# Mutations in a minibinder against an archaeal nucleotidyl transferase domain protein

The target was a polymerase nucleotidyl transferase domain-containing protein from Archaea.

Target sequence: MERKLTILKPFFEDPNRKYSIRELSRILKINHTTVRQYLNKLVKEGFLSFKKEGLYSFYRIVLSKKTLNLKLYYNLEKLRESGLIEALEKKYDLPVIVLFGSYSSATDDITSDVDLCLISNIEKEVSTEKYEKVLNRKVSIHKFNKKSWEKTKKLNPNLVNSICNGIVLSGELEVL

Starting binder sequence: GERTLVARASPADVDLNDVLSEEERRFLAQILAHRRTVRRLLAAIGDPSRRSRYRIAPVYDADGRLVYRHSATEI

Backbone model:
Amino acid sequence: MERKLTILKPFFEDPNRKYSIRELSRILKINHTTVRQYLNKLVKEGFLSFKKEGLYSFYRIVLSKKTLNLKLYYNLEKLRESGLIEALEKKYDLPVIVLFGSYSSATDDITSDVDLCLISNIEKEVSTEKYEKVLNRKVSIHKFNKKSWEKTKKLNPNLVNSICNGIVLSGELEVL
Amino acid sequence: GERTLVARASPADVDLNDVLSEEERRFLAQILAHRRTVRRLLAAIGDPSRRSRYRIAPVYDADGRLVYRHSATEI
């Protein structure tokens, strides 16, 4: 169970890339035989595809609904484990926190941000560099107070729609 | 009046038995059901006859795990 997620991690982090057994063995520090065994299981289960191009064999993620659901679980667990959400909850006393954008739909790639909406009347700065290293993604915090959130509902309805289609991680998101 | 939409979900709704535990599948199923419920709510808000404020909030189970329950409250 956890070994399959470990093998899938490089594919979730960079879904546009293909990998050989040798590359994955090196990246994950897992022997070739074990990597091959799990890759073959993951192909059979529909998470990966296998392609042989001449003498070279490559594996690529299959972005089916099943795979995207697993990647969403992976993204959410990675975000929780980073400590970022807990740190924001402590710093901003009962804030609204919403994960939105590609990370919330598991359509993110290596160039994508982790987009967070933070609504709080507390005016403090947050350093994200520590968490960006853990998440292997840039973190983009869209901070609002109650007043500016109400203004944004009118002035930027596309952004508000994107946030509302996200995942509320803390507090209550008031829509409309 | 306040109206609460509970996103009902089962670990069986998630075809990931070979990868995730029942508890992990239950968590993910709740998130997916929440997203469907939110989409329904947002479609209703787009209707001019439905000028109500809505609150969307996470729910935690007795073990402290995130289990989404959708809440729509008219204000």
């Amino acid at each position: 169970m956890e070994r399959k997620l470990t093998i899938l991690k490089p594919f979730f982090e960079d879904p546009n890339r293909k990998y050989s057994i040798r590359e994955l063995s090196r990246i994950l520090k897992i022997n070739h035989t074990t990597v091959r065994q799990y890759l073959n299981k993951l192909v059979k289960e529909g998470f990966l595809s296998f392609k042989k191009e001449g003498l070279y064999s490559f594996y690529r993620i299959v972005l089916s609904k099943k795979t995207l659901n697993l990647k969403l679980y992976y993204n959410l667990e990675k975000l929780r484990e980073s400590g970022l959400i807990e740190a924001l909850e402590k710093k901003y006393d009962l804030p609204v926190i919403v994960l939105f954008g590609s990370y919330s739909s598991a359509t993110d790639d290596i160039t994508s941000d982790v987009d967070l909406c933070l609504i709080s009347n507390i005016e403090k700065e947050v350093s994200t560099e520590k968490y960006e290293k853990v998440l292997n993604r840039k973190v983009s915090i869209h901070k609002f107070n109650k007043k500016s959130w109400e203004k944004t509902k009118k002035l930027n309805p596309n952004l508000v729609n994107s946030i509302c289609n996200g995942i509320v991680l803390s507090g209550e998101l008031e829509v409309l | 009046g306040e109206r609460t939409l509970v996103a009902r979900a089962s670990p069986a709704d998630v075809d990931l038995n070979d990868v995730l535990s029942e508890e992990e599948r239950r968590f993910l199923a709740q998130i997916l059901a929440h997203r469907r419920t939110v989409r329904r709510l947002l479609a209703a808000i787009g209707d001019p006859s439905r000028r109500s404020r809505y609150r969307i909030a996470p729910v935690y189970d007795a073990d402290g795990r995130l289990v989404y329950r959708h809440s729509a409250t008219e204000i």

All structures and binding changes described here were computational predictions, not experimental observations.

## Design 1

The alanine 57 to histidine variant, modelled with the target, seemed to bind about as well as the starting design, which remained the current lead. In the binder's second strand, both residues rested against target Glu172, so the larger ring apparently fitted without finding a new partner.

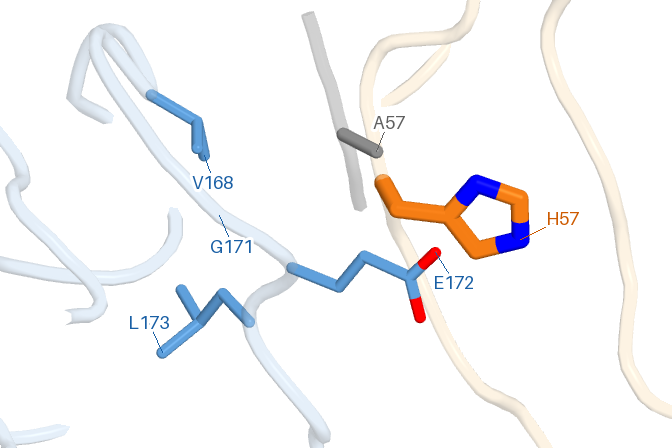
Alanine 57 to histidine near target Val168 and Glu172, with the old side chain gray, the new one orange and target residues blue. Here and below, any dashes link polar atoms that lie close in one sampled model; the discussion ignores those that don't recur across predictions.

## Design 2

Mutating tyrosine 54 to arginine and proline 58 to leucine diminished predicted binding. Position 54 lost its backbone hydrogen bond to target Val175, and position 58 its contact with target Val168. The pose shifted, also breaking the backbone bond between binder Ile56 and target Leu173. Disrupted strand pairing probably explained the decline, though either mutation could have caused it.

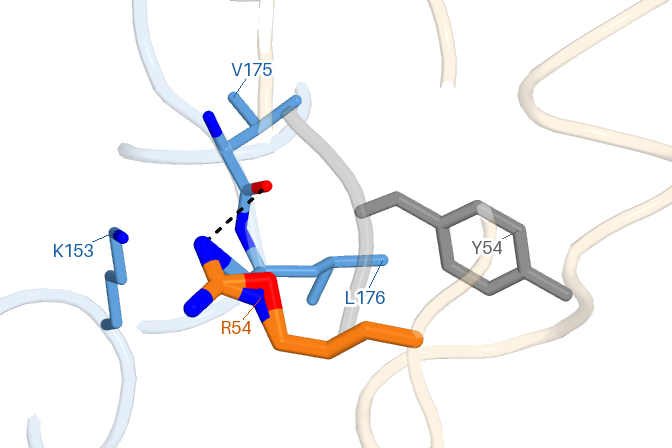
Tyrosine 54 to arginine near target Lys153, Val175 and Leu176, with the old binder superimposed on the new pose.

## Design 3

Leucine 32 to histidine with leucine 66 to valine was a predicted regression from the current lead. In the binder's helix, His32 kept leucine's contact with target Asn69 and added a hydrogen bond, while position 66 made no lasting target contact. Losses elsewhere, including binder Ile31 against target Leu76, may have outweighed the new bonding.

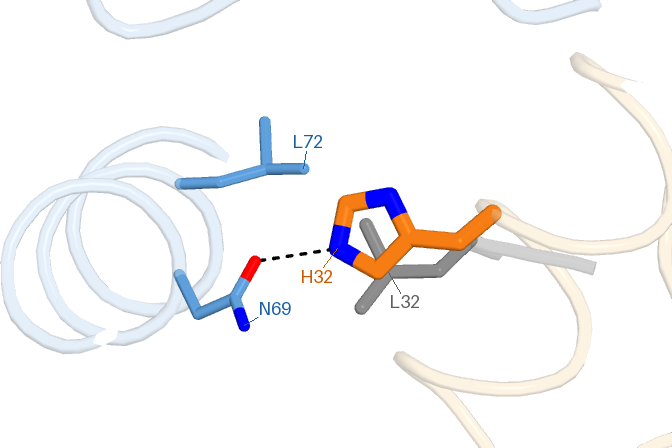
Leucine 32 to histidine beside target Asn69 and Leu72.

## Design 4

With glutamate 24 to isoleucine and leucine 28 to tyrosine, computed affinity fell far below that of the current lead. Binder Glu24 had hydrogen-bonded to target Tyr73, and Leu28 had nestled among target Asn69, Leu72 and Tyr73. The variant could not be placed reliably. Isoleucine's lack of a polar group and tyrosine's bulk were both plausible causes.

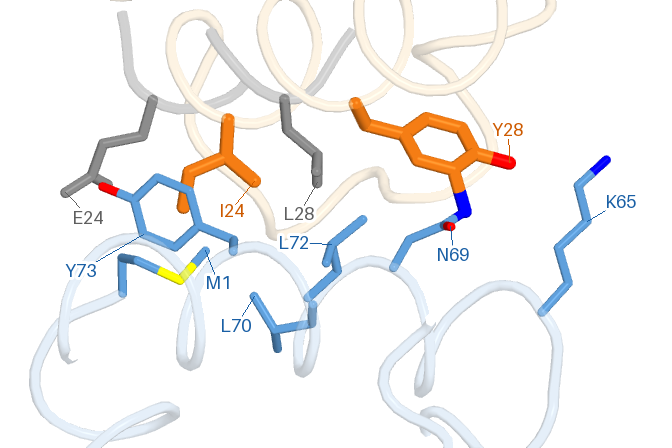
Glutamate 24 to isoleucine and leucine 28 to tyrosine near target Asn69, Leu72 and Tyr73.

## Design 5

For glutamate 24 to leucine with leucine 42 to glycine, the predicted binding outlook was strongly negative. The mutations removed the hydrogen-bonding partner of target Tyr73 and the side chain that had covered target Cys164 and Asn165. Glycine also tends to destabilize helices. No dependable pose emerged, and these effects could not be separated.

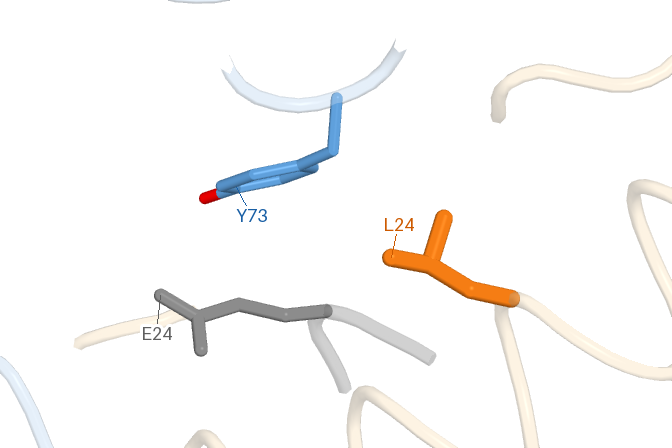
Glutamate 24 to leucine beside target Tyr73, with the variant superimposed on the earlier pose.

## Design 6

The variant combining isoleucine 45 to glutamine and isoleucine 56 to leucine seemed no different in modelled binding. Position 45 exchanged target Val175 for Leu176. Binder Leu56 lost contact with target Val168 but kept the backbone hydrogen bond to Leu173, suggesting that the strand pairing tolerated this reshaping. Neither mutation was retained.

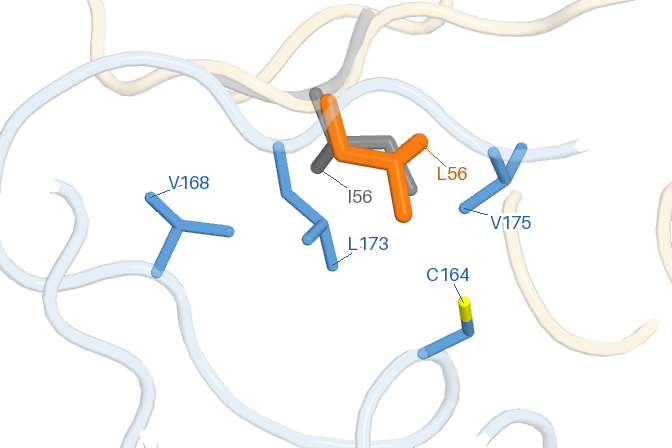
Isoleucine 56 to leucine among target Cys164, Val168, Leu173 and Val175.

## Design 7

Mutating valine 38 to serine enhanced predicted binding, and this design became the current lead. Both residues only grazed target Cys164, so local contacts did not explain the gain. Elsewhere, binder His34 gained a hydrogen bond to the target Val168 backbone, and binder Asp18 and Arg69 formed salt bridges with target Lys66 and Glu172, respectively. The smaller side chain may have let the helix settle more favorably.

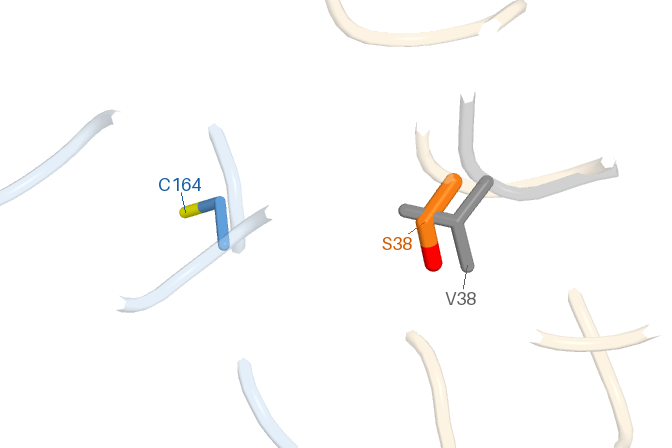
Valine 38 to serine beside target Cys164.

## Design 8

Aspartate 15 to glutamate with isoleucine 56 to valine was a large predicted regression. Position 15 still only brushed target Lys66, and Val56 preserved the contacts with target Val168 and Leu173. Binder Asp18 lost its salt bridge to target Lys66 and its contact with Glu45, but the contacts did not clearly explain so large a penalty for conservative mutations.

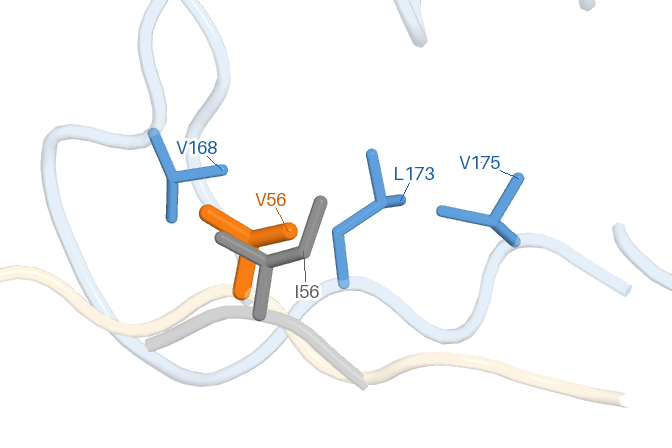
Isoleucine 56 to valine among target Val168, Leu173 and Val175.

## Design 9

With leucine 42 to lysine and alanine 57 to leucine, computed affinity decreased sharply relative to the current lead. Position 42 left target Cys164 and Asn165 for Asn161, perhaps because a charged side chain suited leucine's site poorly. Leu57 still met target Glu172, but the salt bridges from binder Arg55 and Arg69 to target Glu174 and Glu172 disappeared. Either mutation could have been responsible.

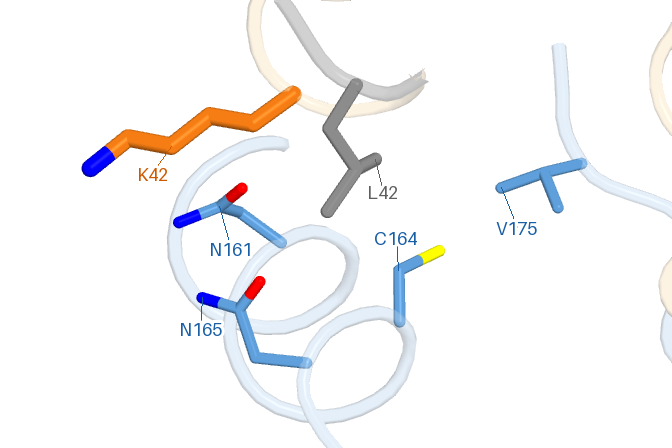
Leucine 42 to lysine near target Asn161, Cys164 and Asn165.

## Design 10

For tyrosine 54 to phenylalanine, the predicted binding outlook was neutral, and the current lead was unchanged. The backbone hydrogen bond to target Val175 persisted, suggesting that the tyrosine hydroxyl contributed little.

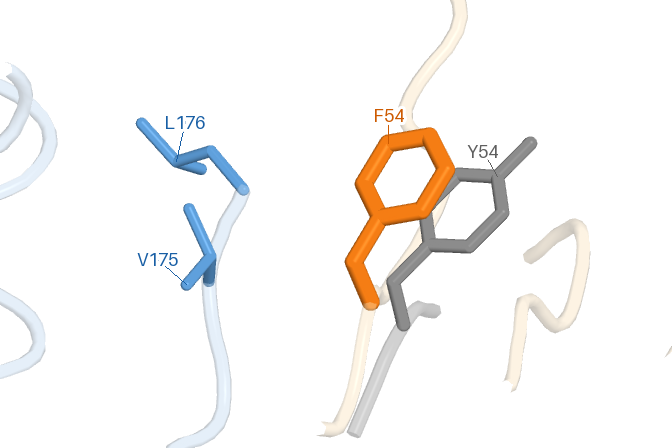
Tyrosine 54 to phenylalanine beside target Val175 and Leu176.

## Design 11

The variant with arginine 40 to glutamate and tyrosine 54 to leucine was modelled as a stronger binder and became the current lead, retaining Ser38. Leu54 kept the backbone bond to target Val175 and added contact with target Leu176, which binder Leu42 now also reached. Binder Arg35 gained contact with target Ser105. Better nonpolar packing was a plausible explanation, but position 40, although never steadily touching the target, could have contributed through its charge reversal.

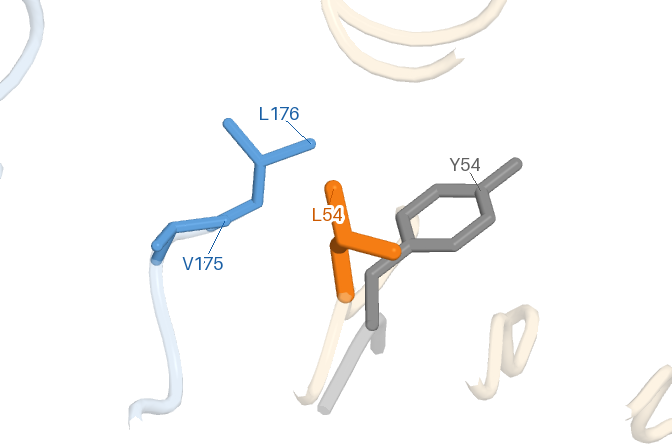
Tyrosine 54 to leucine beside target Val175 and Leu176.

## Design 12

Mutating arginine 35 to histidine diminished predicted binding. From the binder's helix, Arg35 had hydrogen-bonded to the target Ser104 backbone and lain against Ser105 and Ile167. Histidine kept only the Ile167 contact, probably because it was too short to reach the serines.

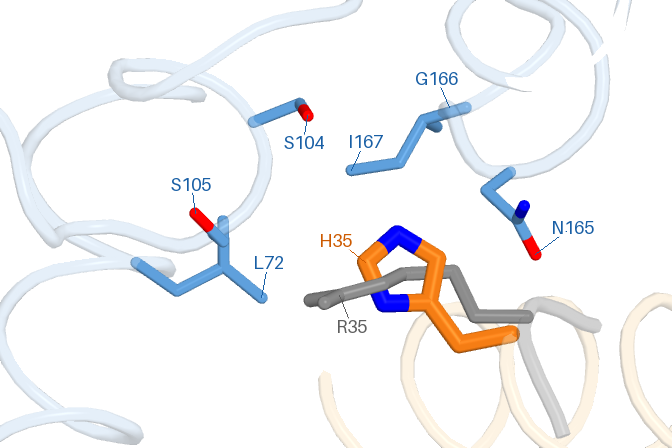
Arginine 35 to histidine near target Ser104, Ser105 and Ile167.

## Design 13

Leucine 28 to asparagine was a severe predicted regression from the current lead. Leucine had fitted against target Asn69, Leu72 and Tyr73, whereas the variant yielded no trustworthy complex. Because this mutation was made alone, it suggested that this face of the target helix depended on a nonpolar partner.

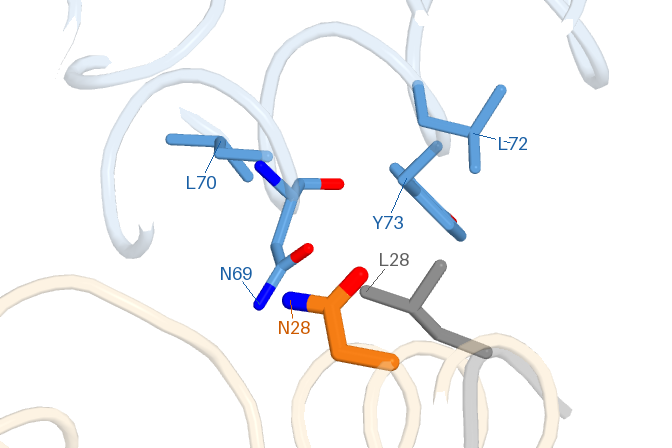
Leucine 28 to asparagine near target Asn69, Leu72 and Tyr73.

## Design 14

With valine 19 to glycine and histidine 34 to asparagine, computed affinity dropped far below that of the current lead. Gly19 lost valine's hydrophobic contacts with target Leu5, Phe47 and Leu70, and nearby binder Leu16 lost much of its own packing. Asn34 merely skimmed target Gly166, whereas histidine had contacted target Ile167 and hydrogen-bonded to Val168. Either weakened patch could have driven the decline.

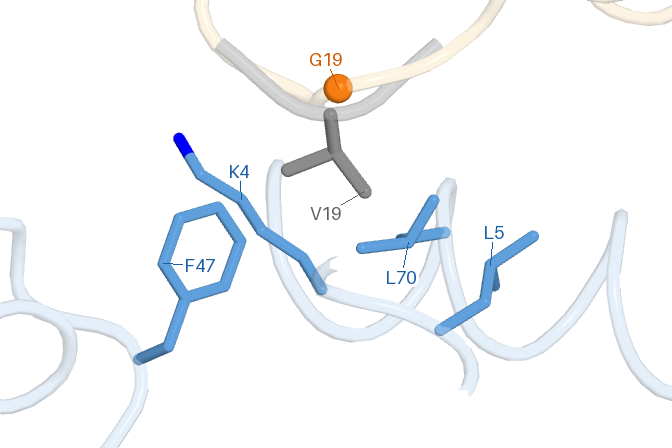
Valine 19 to glycine near target Leu5, Phe47 and Leu70.

## Design 15

For valine 19 to isoleucine, the predicted binding outlook was neutral, and the mutation was not kept. Ile19 stayed against target Phe47 and Leu70 and traded Leu5 for Lys4. Preserving a branched hydrophobic side chain apparently sufficed, even though binder Asp18 lost its interactions with target Lys4, Glu45 and Lys66.

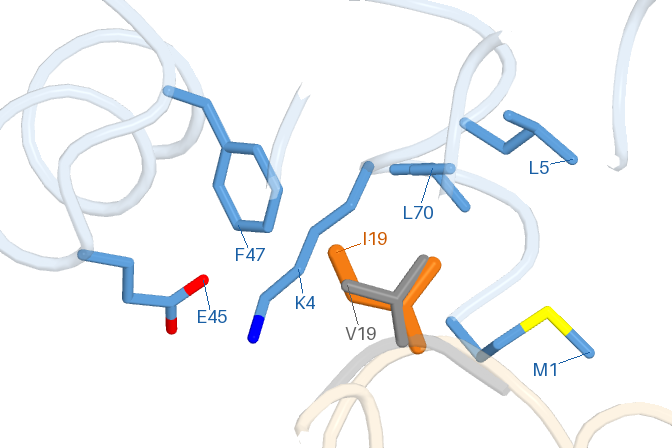
Valine 19 to isoleucine near target Lys4, Leu5, Phe47 and Leu70.

## Design 16

The variant with glutamate 24 to glutamine and alanine 57 to leucine was modelled as a much weaker binder. Gln24 kept the hydrogen bond to target Tyr73, and Leu57 remained against target Glu172, so these contacts did not explain the result. Binder His34, however, disengaged from target Ile167 and Val168. The lost charge at position 24 or leucine's shape at 57 may have been responsible.

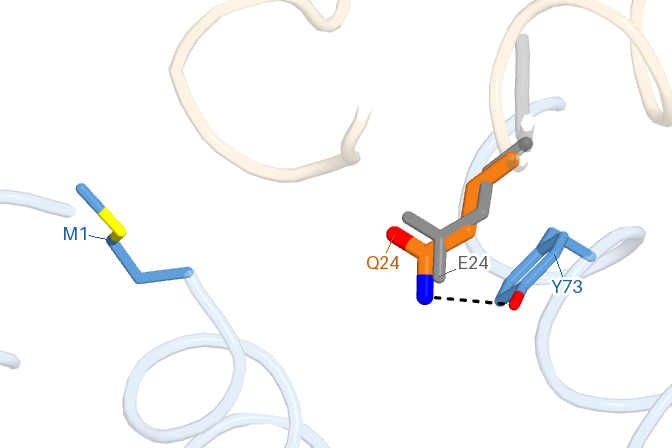
Glutamate 24 to glutamine near target Met1 and Tyr73.

## Final design and target preferences

Design 11 was the best overall, with predicted binding far better than at the start. It carried valine 38 to serine, arginine 40 to glutamate and tyrosine 54 to leucine.

Final binder sequence: GERTLVARASPADVDLNDVLSEEERRFLAQILAHRRTSRELLAAIGDPSRRSRLRIAPVYDADGRLVYRHSATEI

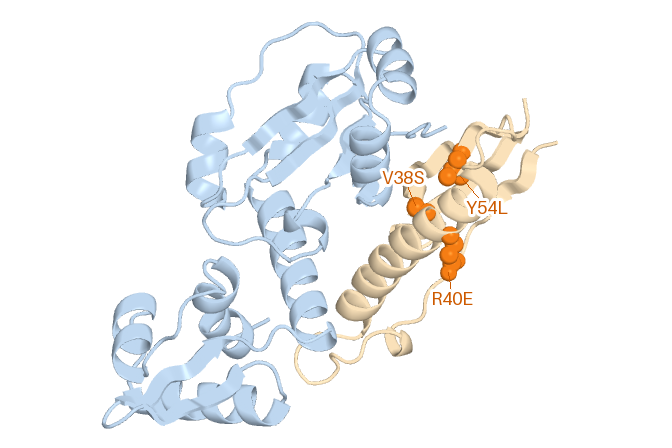
The final complex, with the target pale blue, the binder pale orange and side chains differing from the start as orange spheres.

The predictions favored hydrophobic binder residues against the target surface around Phe47, Leu70 and Tyr73, notably leucine at 28 and valine or isoleucine at 19. Farther along the binder, they favored a long hydrogen-bond donor, arginine, at 35 and a small serine at 38. The best design also kept Glu24 and His34 for hydrogen bonding and Leu42 for packing.

At the target's C-terminal segment, the predictions favored backbone pairing through binder positions 54 and 56, with leucine at 54 (tested only alongside Glu40) and binder arginines facing target Glu172 and Glu174. They disfavored asparagine at 28 and histidine at 35. With less certainty, because these mutations came in pairs, they argued against replacing Glu24 or Leu42 and against glycine at 19, arginine at 54, valine at 56 and leucine at 57.